The surface this nanobody covers is a stretch of β-strands and their adjoining loops on a single-stranded DNA-binding protein from an unclassified Acinetobacter. It mixes greasy and aromatic side chains with charged ones.

Target sequence: MIEALVSGKMLAKPTQKEGKNKKPFVLARVTAQSHNEDSVTVSVIAFNEDAQETLLKLDKGDLVSIAGKASPKLWEDLKGEKHSSLDLVANRVLTVFDATATNSQKAEGANV

Starting nanobody: EVQLVESGGGLVQAGGSLRLSCVASGIFIQANTLAWYRQPPGNERDWVATIFSAYTYYADSVKGRFTVSRDNAKNTLYLQMNSLEPEDTATYYCWDFHEDIWGQGTLVTVSS

In silico complex, binder last:
């Protein structure tokens, strides 16, 4: 089992699919960049209700950090080109708004 | 240019079995999250099953009766439907999460 924390940008609005009166999961895609500016696509599924709710507040381009169980994947396309990607089962989702709100509270408390 | 084409629908007696196929072009199903949905006559489209990485997920109404699988060499997603009931009568759609596209659908009719 691999646990990971991934930070990146939402590639599209998250997708919620319901079966009958349940919300079985939320699907999302995130692009994360290494320090060499290479990008990695991360496929995310969330079963945890808090993670689902946090993801559903996000739109394309929003910053996100996701902690969860990771499965790296290597695959080859029809042209014979090799690709790497990451599959992530989300346990916790954090947004930039939480970090921004915390910083604003500290700055407000410093009042000068 | 991404396309999903479903096939394998038809008329079947209750208790029977049927296998649906979804052939993909322009994408590689190995790298994608895909799902089956169904639309009963006169009703909204409803979720049936999802394949994410090595995991499969099913609506409660089809658990133990339906099995989703994929054949990467044929770029094809399958839905094996066993112990069919009249309530399974619907047009079945293949959906790709990555491109957010649907196939044209294939009709399944289960008679008493």
């Amino acid at each position: 089992m691999i646990e990971a924390l991934v930070s990146g940008k939402m590639l599209a609005k998250p997708t919620q699919k319901e079966g009958k009166n349940k919300k079985p999961f939320v699907l999302a895609r995130v692009t994360a960049q290494s320090h060499n500016e290479d990008s990695v696509t991360v496929s995310v599924i969330a079963f945890n209700e808090d993670a689902q709710e946090t993801l559903l507040k996000l739109d394309k381009g929003d910053l996100v950090s996701i902690a969860g169980k990771a499965s790296p994947k290597l695959w080859e396309d029809l042209k014979g080109e090799k690709h790497s990607s990451l599959d992530l089962v989300a346990n916790r989702v954090l947004t930039v708004f939480d970090a921004t709100a915390t910083n604003s509270q500290k700055a407000e408390g410093a009042n000068v | 240019e991404v396309q999903l084409v479903e096939s394998g629908g038809g008329l079947v007696q209750a208790g029977g079995s049927l296998r649906l196929s979804c052939v993909a072009s322009g994408i590689f199903i190995q790298a994608n999250t895909l799902a089956w949905y169904r639309q009963p006559p006169g009703n909204e489209r409803d979720w049936v099953a999802t394949i994410f990485s090595a995991y499969t997920y099913y609506a409660d109404s089809v658990k133990g009766r339906f099995t989703v699988s994929r054949d990467n060499a044929k770029n094809t997603l399958y839905l094996q439907m066993n112990s069919l009931e009249p309530e399974d009568t619907a047009t079945y759609y293949c959906w790709d999460f990555h491109e957010d596209i649907w196939g044209q659908g294939t009709l399944v009719t289960v008679s008493s």

Residues are numbered sequentially along each chain, not by an antibody scheme. All structures and binding outcomes here are computed predictions, with no measured affinity behind them. Each variant is made from the best design so far, the incumbent, and compared with it.

## Variant 1: Positions 52, 57 and 97

Changing phenylalanine 52 to tyrosine, tyrosine 57 to alanine and phenylalanine 97 to threonine is predicted to impair binding. The variant cannot be placed reliably on the target. In the starting design, which stays, the CDR2 rings at 52 and 57 flank the target's Ile45, while CDR3's Phe97 covers its Leu27. Removing two rings probably sacrifices nonpolar contact.

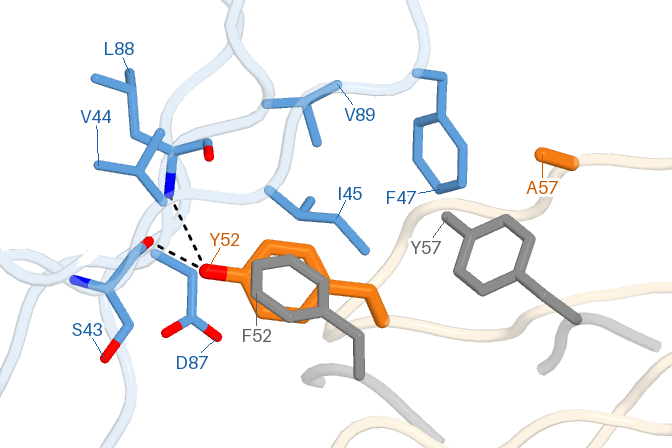
Phenylalanine 52 to tyrosine and tyrosine 57 to alanine near target Ile45 and Phe47, with old side chains gray, new ones orange and target residues blue. The close-ups each come from a single predicted structure, whose polar contacts are dashed; a bond that most other predictions lack is treated as absent in the text.

## Variant 2: Positions 57 and 97

With tyrosine 57 to phenylalanine and phenylalanine 97 to tryptophan, the nanobody is predicted to bind better. Phe57 keeps the target's Ile45 and Phe47 and adds Val89, all nonpolar partners. The larger Trp97 retains the old ring's contacts, reaches the target's Ser43 and hydrogen-bonds to its Thr15. Either could explain the gain, and both are carried forward.

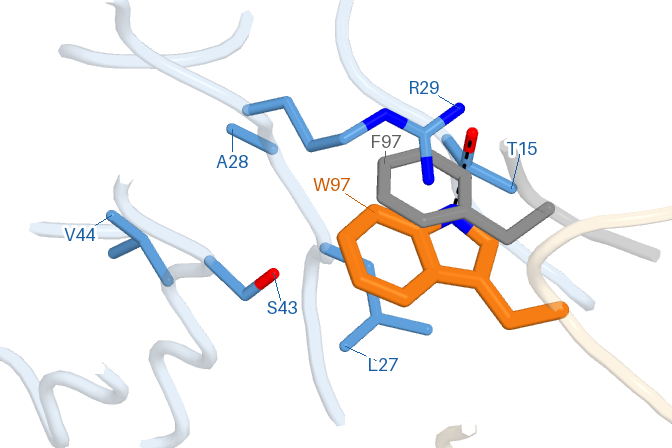
Phenylalanine 97 to tryptophan among target Thr15, Leu27, Arg29 and Ser43.

## Variant 3: Positions 52 and 53

Phenylalanine 52 to tyrosine plus serine 53 to threonine makes the modelled interaction much weaker, and its geometry uncertain. The incumbent's Phe52 lies among the target's Leu27, Ile45 and Val89, and its Ser53 hydrogen-bonds to target Asp87. An extra hydroxyl or methyl may fit poorly in this part of CDR2.

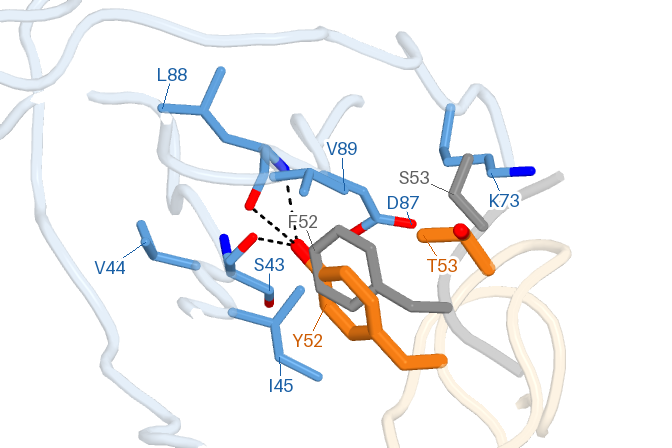
Phenylalanine 52 to tyrosine and serine 53 to threonine near target Ile45 and Asp87.

## Variant 4: Positions 52 and 97

Taking phenylalanine 52 to glutamine and tryptophan 97 to glutamine gives what is expected to be a far weaker binder. No dependable binding arrangement emerges. Both original rings touch the target's Leu27 and Ser43, and flexible polar amides are probably poor substitutes for their broad surfaces.

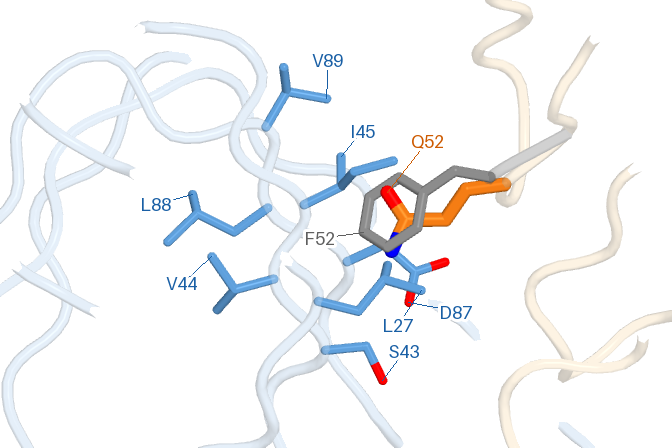
Phenylalanine 52 to glutamine, overlaid on the incumbent's pose, near target Leu27 and Ile45.

## Variant 5: Positions 33 and 97

The variant with threonine 33 to isoleucine and tryptophan 97 to tyrosine is inferior by the score. In CDR1, Ile33 meets the target's Leu27 just as threonine does. Tyr97 finds hydrogen bonds to the target backbone at Ala28 and Arg29 but gives up Thr15 and Ser43, and the binder's His98 loses its bond to Arg29. The smaller ring seems to cover this site less well.

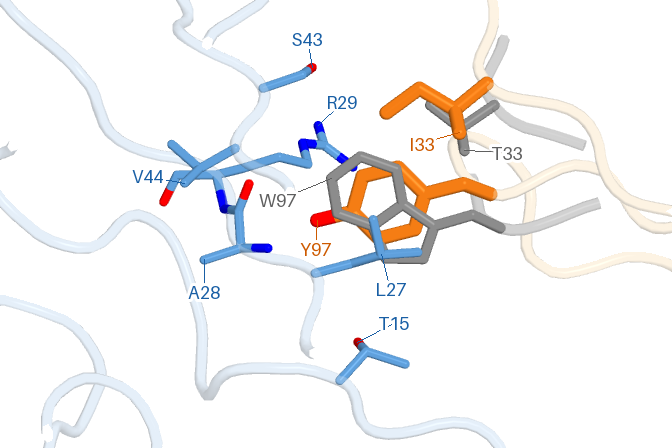
Tryptophan 97 to tyrosine and threonine 33 to isoleucine near target Thr15, Leu27 and Arg29.

## Variant 6: Positions 32 and 98

Asparagine 32 to aspartate, together with histidine 98 to asparagine, is predicted to improve binding. Position 32 has no lasting contact before or after, and Asn98 preserves histidine's hydrogen bond to the target's Arg29. The contacts do not explain the gain, though a negative charge near that arginine may help. This becomes the incumbent.

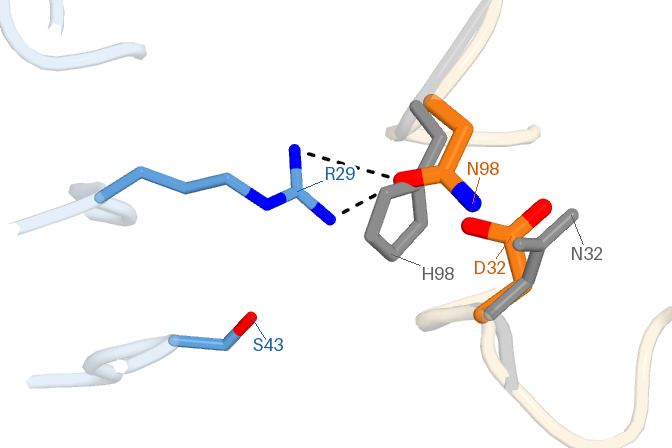
Histidine 98 to asparagine and asparagine 32 to aspartate near target Arg29 and Ser43.

## Variant 7: Positions 97, 98 and 100

Combining tryptophan 97 to tyrosine, asparagine 98 to leucine and aspartate 100 to tryptophan is predicted to impair binding severely. The model settles on no trustworthy complex. In the incumbent, these CDR3 residues hydrogen-bond to the target's Thr15 and Arg29 and form a salt bridge with its Lys17. Leucine's side chain cannot hydrogen-bond and tryptophan has no charge, so several anchors probably go at once.

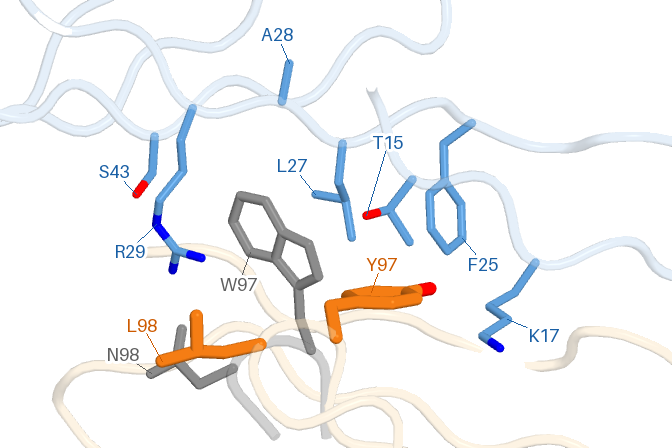
Tryptophan 97 to tyrosine and asparagine 98 to leucine, overlaid on the incumbent's pose, near target Thr15 and Arg29.

## Variant 8: Positions 52 and 100

After phenylalanine 52 to asparagine and aspartate 100 to leucine, the nanobody is predicted to bind far worse. Its placement is again unreliable. A small polar group replaces the ring beside the target's Ile45, and a greasy one replaces the charge partner of its Lys17. Both look like chemical mismatches.

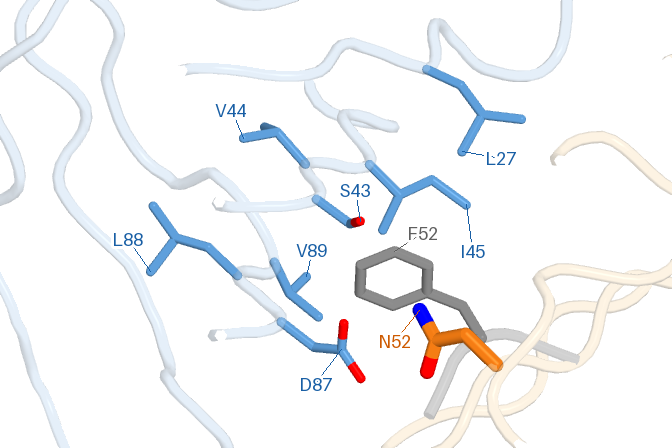
Phenylalanine 52 to asparagine, overlaid on the incumbent's pose, near target Ile45 and Val89.

## Variant 9: Positions 52 and 55

The modelled interaction gets stronger with phenylalanine 52 to methionine and tyrosine 55 to phenylalanine. Met52 touches less than the ring it replaces, keeping the target's Ser43, Ile45 and Asp87. Its CDR2 neighbour Phe55, however, spreads from target Val89 alone onto Lys69, Ala70, Ser71 and Asp87. Perhaps flexible, nonpolar methionine lets that ring settle in. Both replacements join the incumbent.

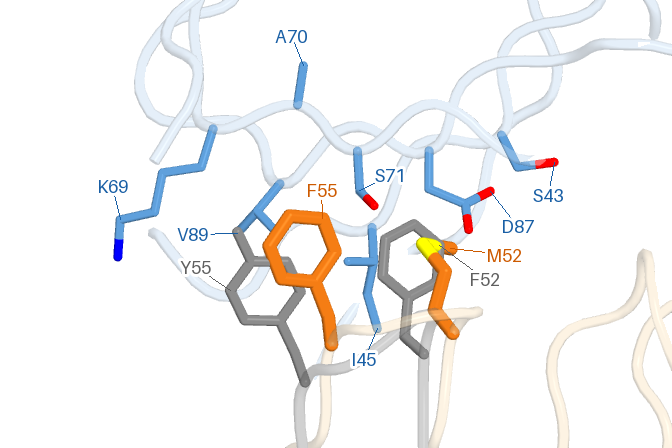
Phenylalanine 52 to methionine and tyrosine 55 to phenylalanine near target Ile45, Ser71 and Val89.

## Variant 10: Positions 28 and 32

Phenylalanine 28 to tyrosine with aspartate 32 to glycine leaves predicted binding about the same. In CDR1, Tyr28 holds the target's Leu78 but lets go of Glu76 and Asp77. Gly32 forfeits a salt bridge to target Arg29 that Asp32 makes in the current incumbent. These contacts appear dispensable here, and the incumbent stands.

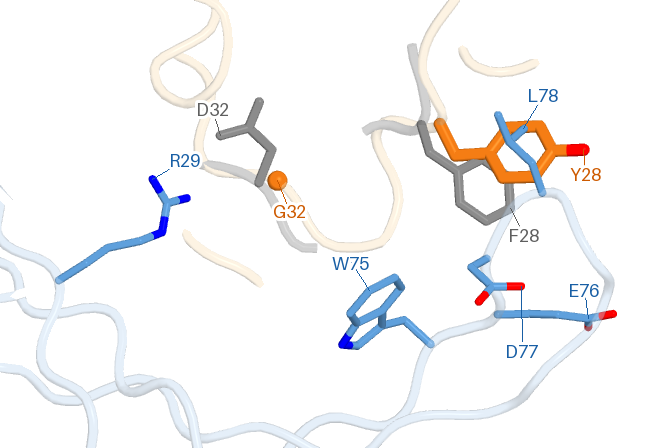
Phenylalanine 28 to tyrosine and aspartate 32 to glycine near target Leu78 and Arg29.

## Variant 11: Positions 28 and 50

Switching phenylalanine 28 to tryptophan and threonine 50 to isoleucine produces roughly a tie by the score. Trp28 also keeps only the target's Leu78. In CDR2, Ile50 rests against target Phe25, Ile45 and Phe47, where threonine only grazes the patch, but nearby framework contacts shift and some disappear. Gains and losses may cancel, and neither replacement is kept.

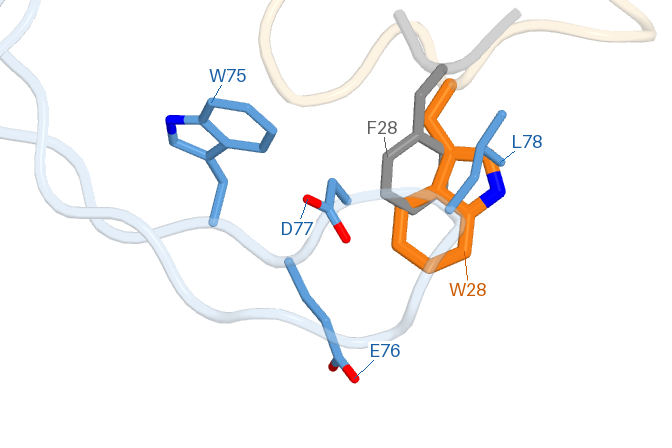
Phenylalanine 28 to tryptophan beside target Trp75 through Leu78.

## Variant 12: Positions 31, 57 and 98

A variant carrying alanine 31 to tyrosine, phenylalanine 57 to serine and asparagine 98 to phenylalanine is expected to be a much weaker binder. CDR1's Tyr31 still touches the target's Trp75 but loses Lys73, including a backbone hydrogen bond. Ser57 abandons target Ile45 and Val89. Phe98 leans on target Arg29, evidently without making up for those losses.

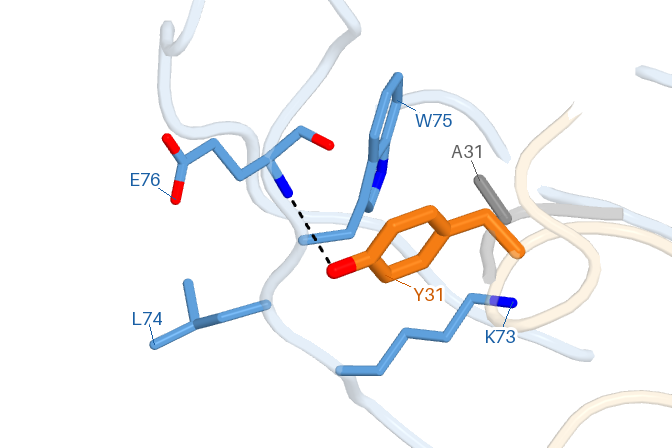
Alanine 31 to tyrosine near target Lys73 and Trp75.

## Variant 13: Positions 30, 31 and 57

Glutamine 30 to arginine, alanine 31 to tyrosine and phenylalanine 57 to methionine yield a design that is far inferior by the score. Arg30 loses the target's Trp75, while Tyr31 this time retains the backbone bond to its Lys73. Met57, like serine, reaches only target Phe47. Being nonpolar may not suffice at 57, although Tyr31, common to both variants, could share the blame.

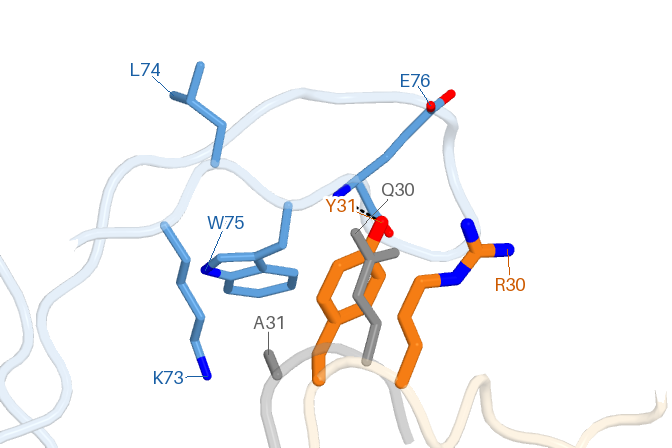
Alanine 31 to tyrosine and glutamine 30 to arginine near target Lys73 and Trp75.

## Variant 14: Positions 28, 53 and 57

With phenylalanine 28 to leucine, serine 53 to arginine and phenylalanine 57 to glycine, the modelled interaction gets weaker. Leu28 stays on the target's Asp77 and Leu78. Arg53 forms a salt bridge with target Asp87 and a hydrogen bond to Ser85, but the binder's Ala31 loses its bond to Lys73. Gly57 merely brushes target Phe47, and the missing ring plausibly outweighs the new charge pair.

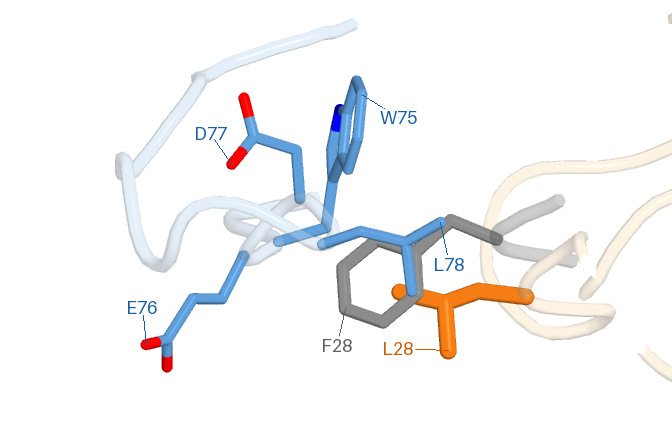
Phenylalanine 28 to leucine beside target Asp77 and Leu78.

## Variant 15: Positions 33 and 98

The pairing of threonine 33 to tyrosine and asparagine 98 to serine is predicted to bind worse. Tyr33 trades the target's Leu27 for hydrogen bonds to its Ser43 and Asp87, and Ser98 bonds to its Arg29. The binder's Ala31 again loses its hydrogen bond to Lys73, suggesting that the bulky ring displaces CDR1. New hydrogen bonds do not guarantee a gain.

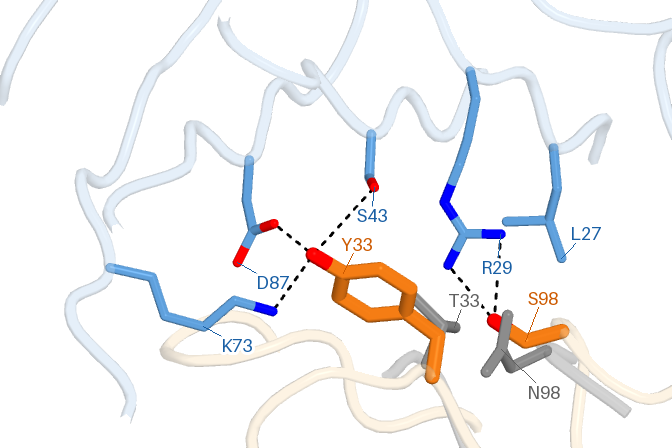
Threonine 33 to tyrosine and asparagine 98 to serine near target Arg29, Ser43 and Asp87.

## Variant 16: Positions 30 and 31

Glutamine 30 to lysine and alanine 31 to proline make little difference to predicted binding. Lys30 stays against the target's Trp75, while Pro31 leaves both Trp75 and Lys73. The binder's Asp32 now bridges to target Lys73 and hydrogen-bonds to Ser43, but comes close to the similarly charged Asp87. It looks like an even exchange, and the incumbent remains.

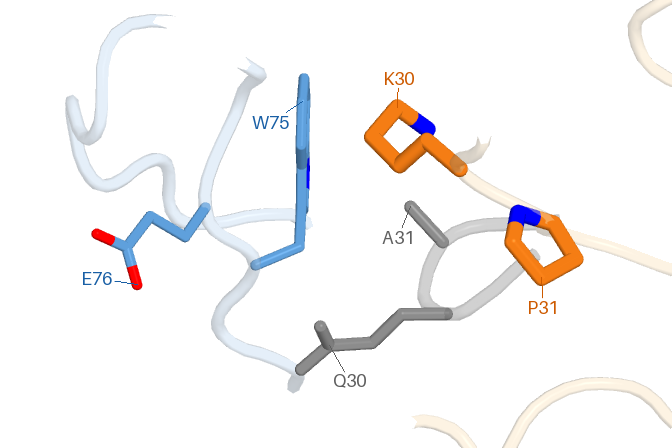
Glutamine 30 to lysine and alanine 31 to proline near target Trp75 and Glu76, with the old binder overlaid on the new pose.

## Variant 17: Positions 30, 31 and 53

Changing glutamine 30 to proline, alanine 31 to proline and serine 53 to glycine is predicted to improve binding. Pro30 only skims the target's Trp75 and Glu76, Pro31 has no persistent contact, and Gly53 gives up the hydrogen bond to target Asp87. The binder's Asp32 gains the same partners as in the previous variant, so those alone do not explain the result. Adjacent prolines may stiffen CDR1, or glycine may relieve crowding. All three are carried forward.

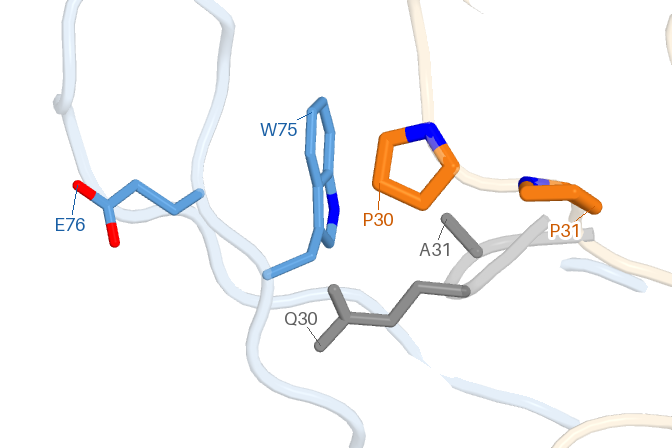
Glutamine 30 to proline and alanine 31 to proline near target Trp75 and Glu76, with the old binder overlaid on the new pose.

## Variant 18: Positions 29 and 54

Isoleucine 29 to arginine plus alanine 54 to isoleucine is about level with the incumbent by the score. The new CDR1 arginine swaps a glancing contact with the target's Trp75 for a position near the target's own Arg29. In CDR2, Ile54 meets target Ser71 more fully than alanine does. Charge repulsion may offset that closer fit, and neither replacement is adopted.

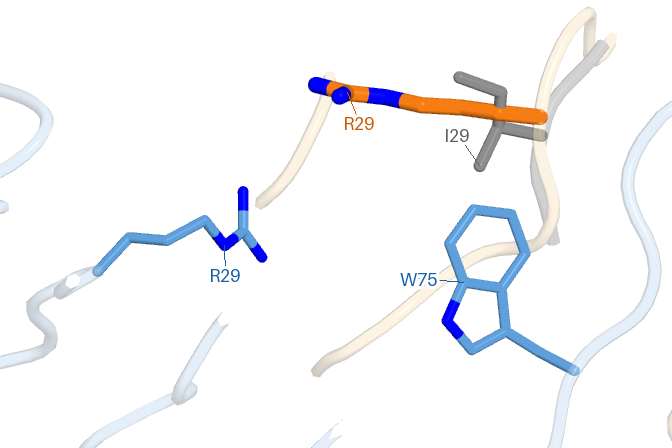
Isoleucine 29 to arginine near target Arg29 and Trp75.

## What this target wants

The best design overall is variant 17, which is predicted to bind far better than the start, with a confidently modelled interface. It accumulates Pro30, Pro31, Asp32, Met52, Gly53, Phe55, Phe57, Trp97 and Asn98.

Final nanobody: EVQLVESGGGLVQAGGSLRLSCVASGIFIPPDTLAWYRQPPGNERDWVATIMGAFTFYADSVKGRFTVSRDNAKNTLYLQMNSLEPEDTATYYCWDWNEDIWGQGTLVTVSS

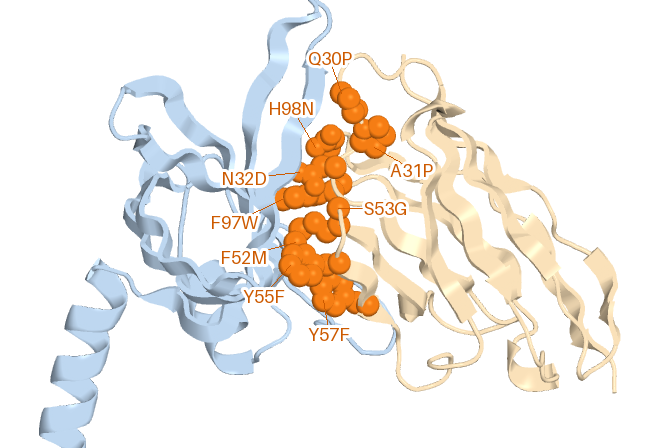
The final complex, with the target pale blue, the binder pale orange and side chains that differ from the start as orange spheres.

Replacements always came in groups, so individual credit is an inference. The predictions favor a nonpolar CDR2 over the target's Ile45, Phe47 and Val89, with methionine at binder position 52 and phenylalanines at 55 and 57. In CDR3 they favor tryptophan at 97, spanning target Thr15, Leu27 and Arg29, beside the binder's retained Trp95. The framework's Trp47 stays against target Phe25 and Phe47.

Around these rings, the favored design answers the target's positive charges, with Asp32 facing Arg29 and Lys73, Asn98 bonding to Arg29, and Asp100 paired with Lys17. Binder position 28 tolerates different aromatics, and prolines at 30 and 31 work alongside glycine at 53.

The predictions argue against polar side chains or tyrosine at binder position 52, removing the ring at 57, shrinking Trp97, adding bulk at 31 or 33, and trading Asp100's charge for a greasy side chain.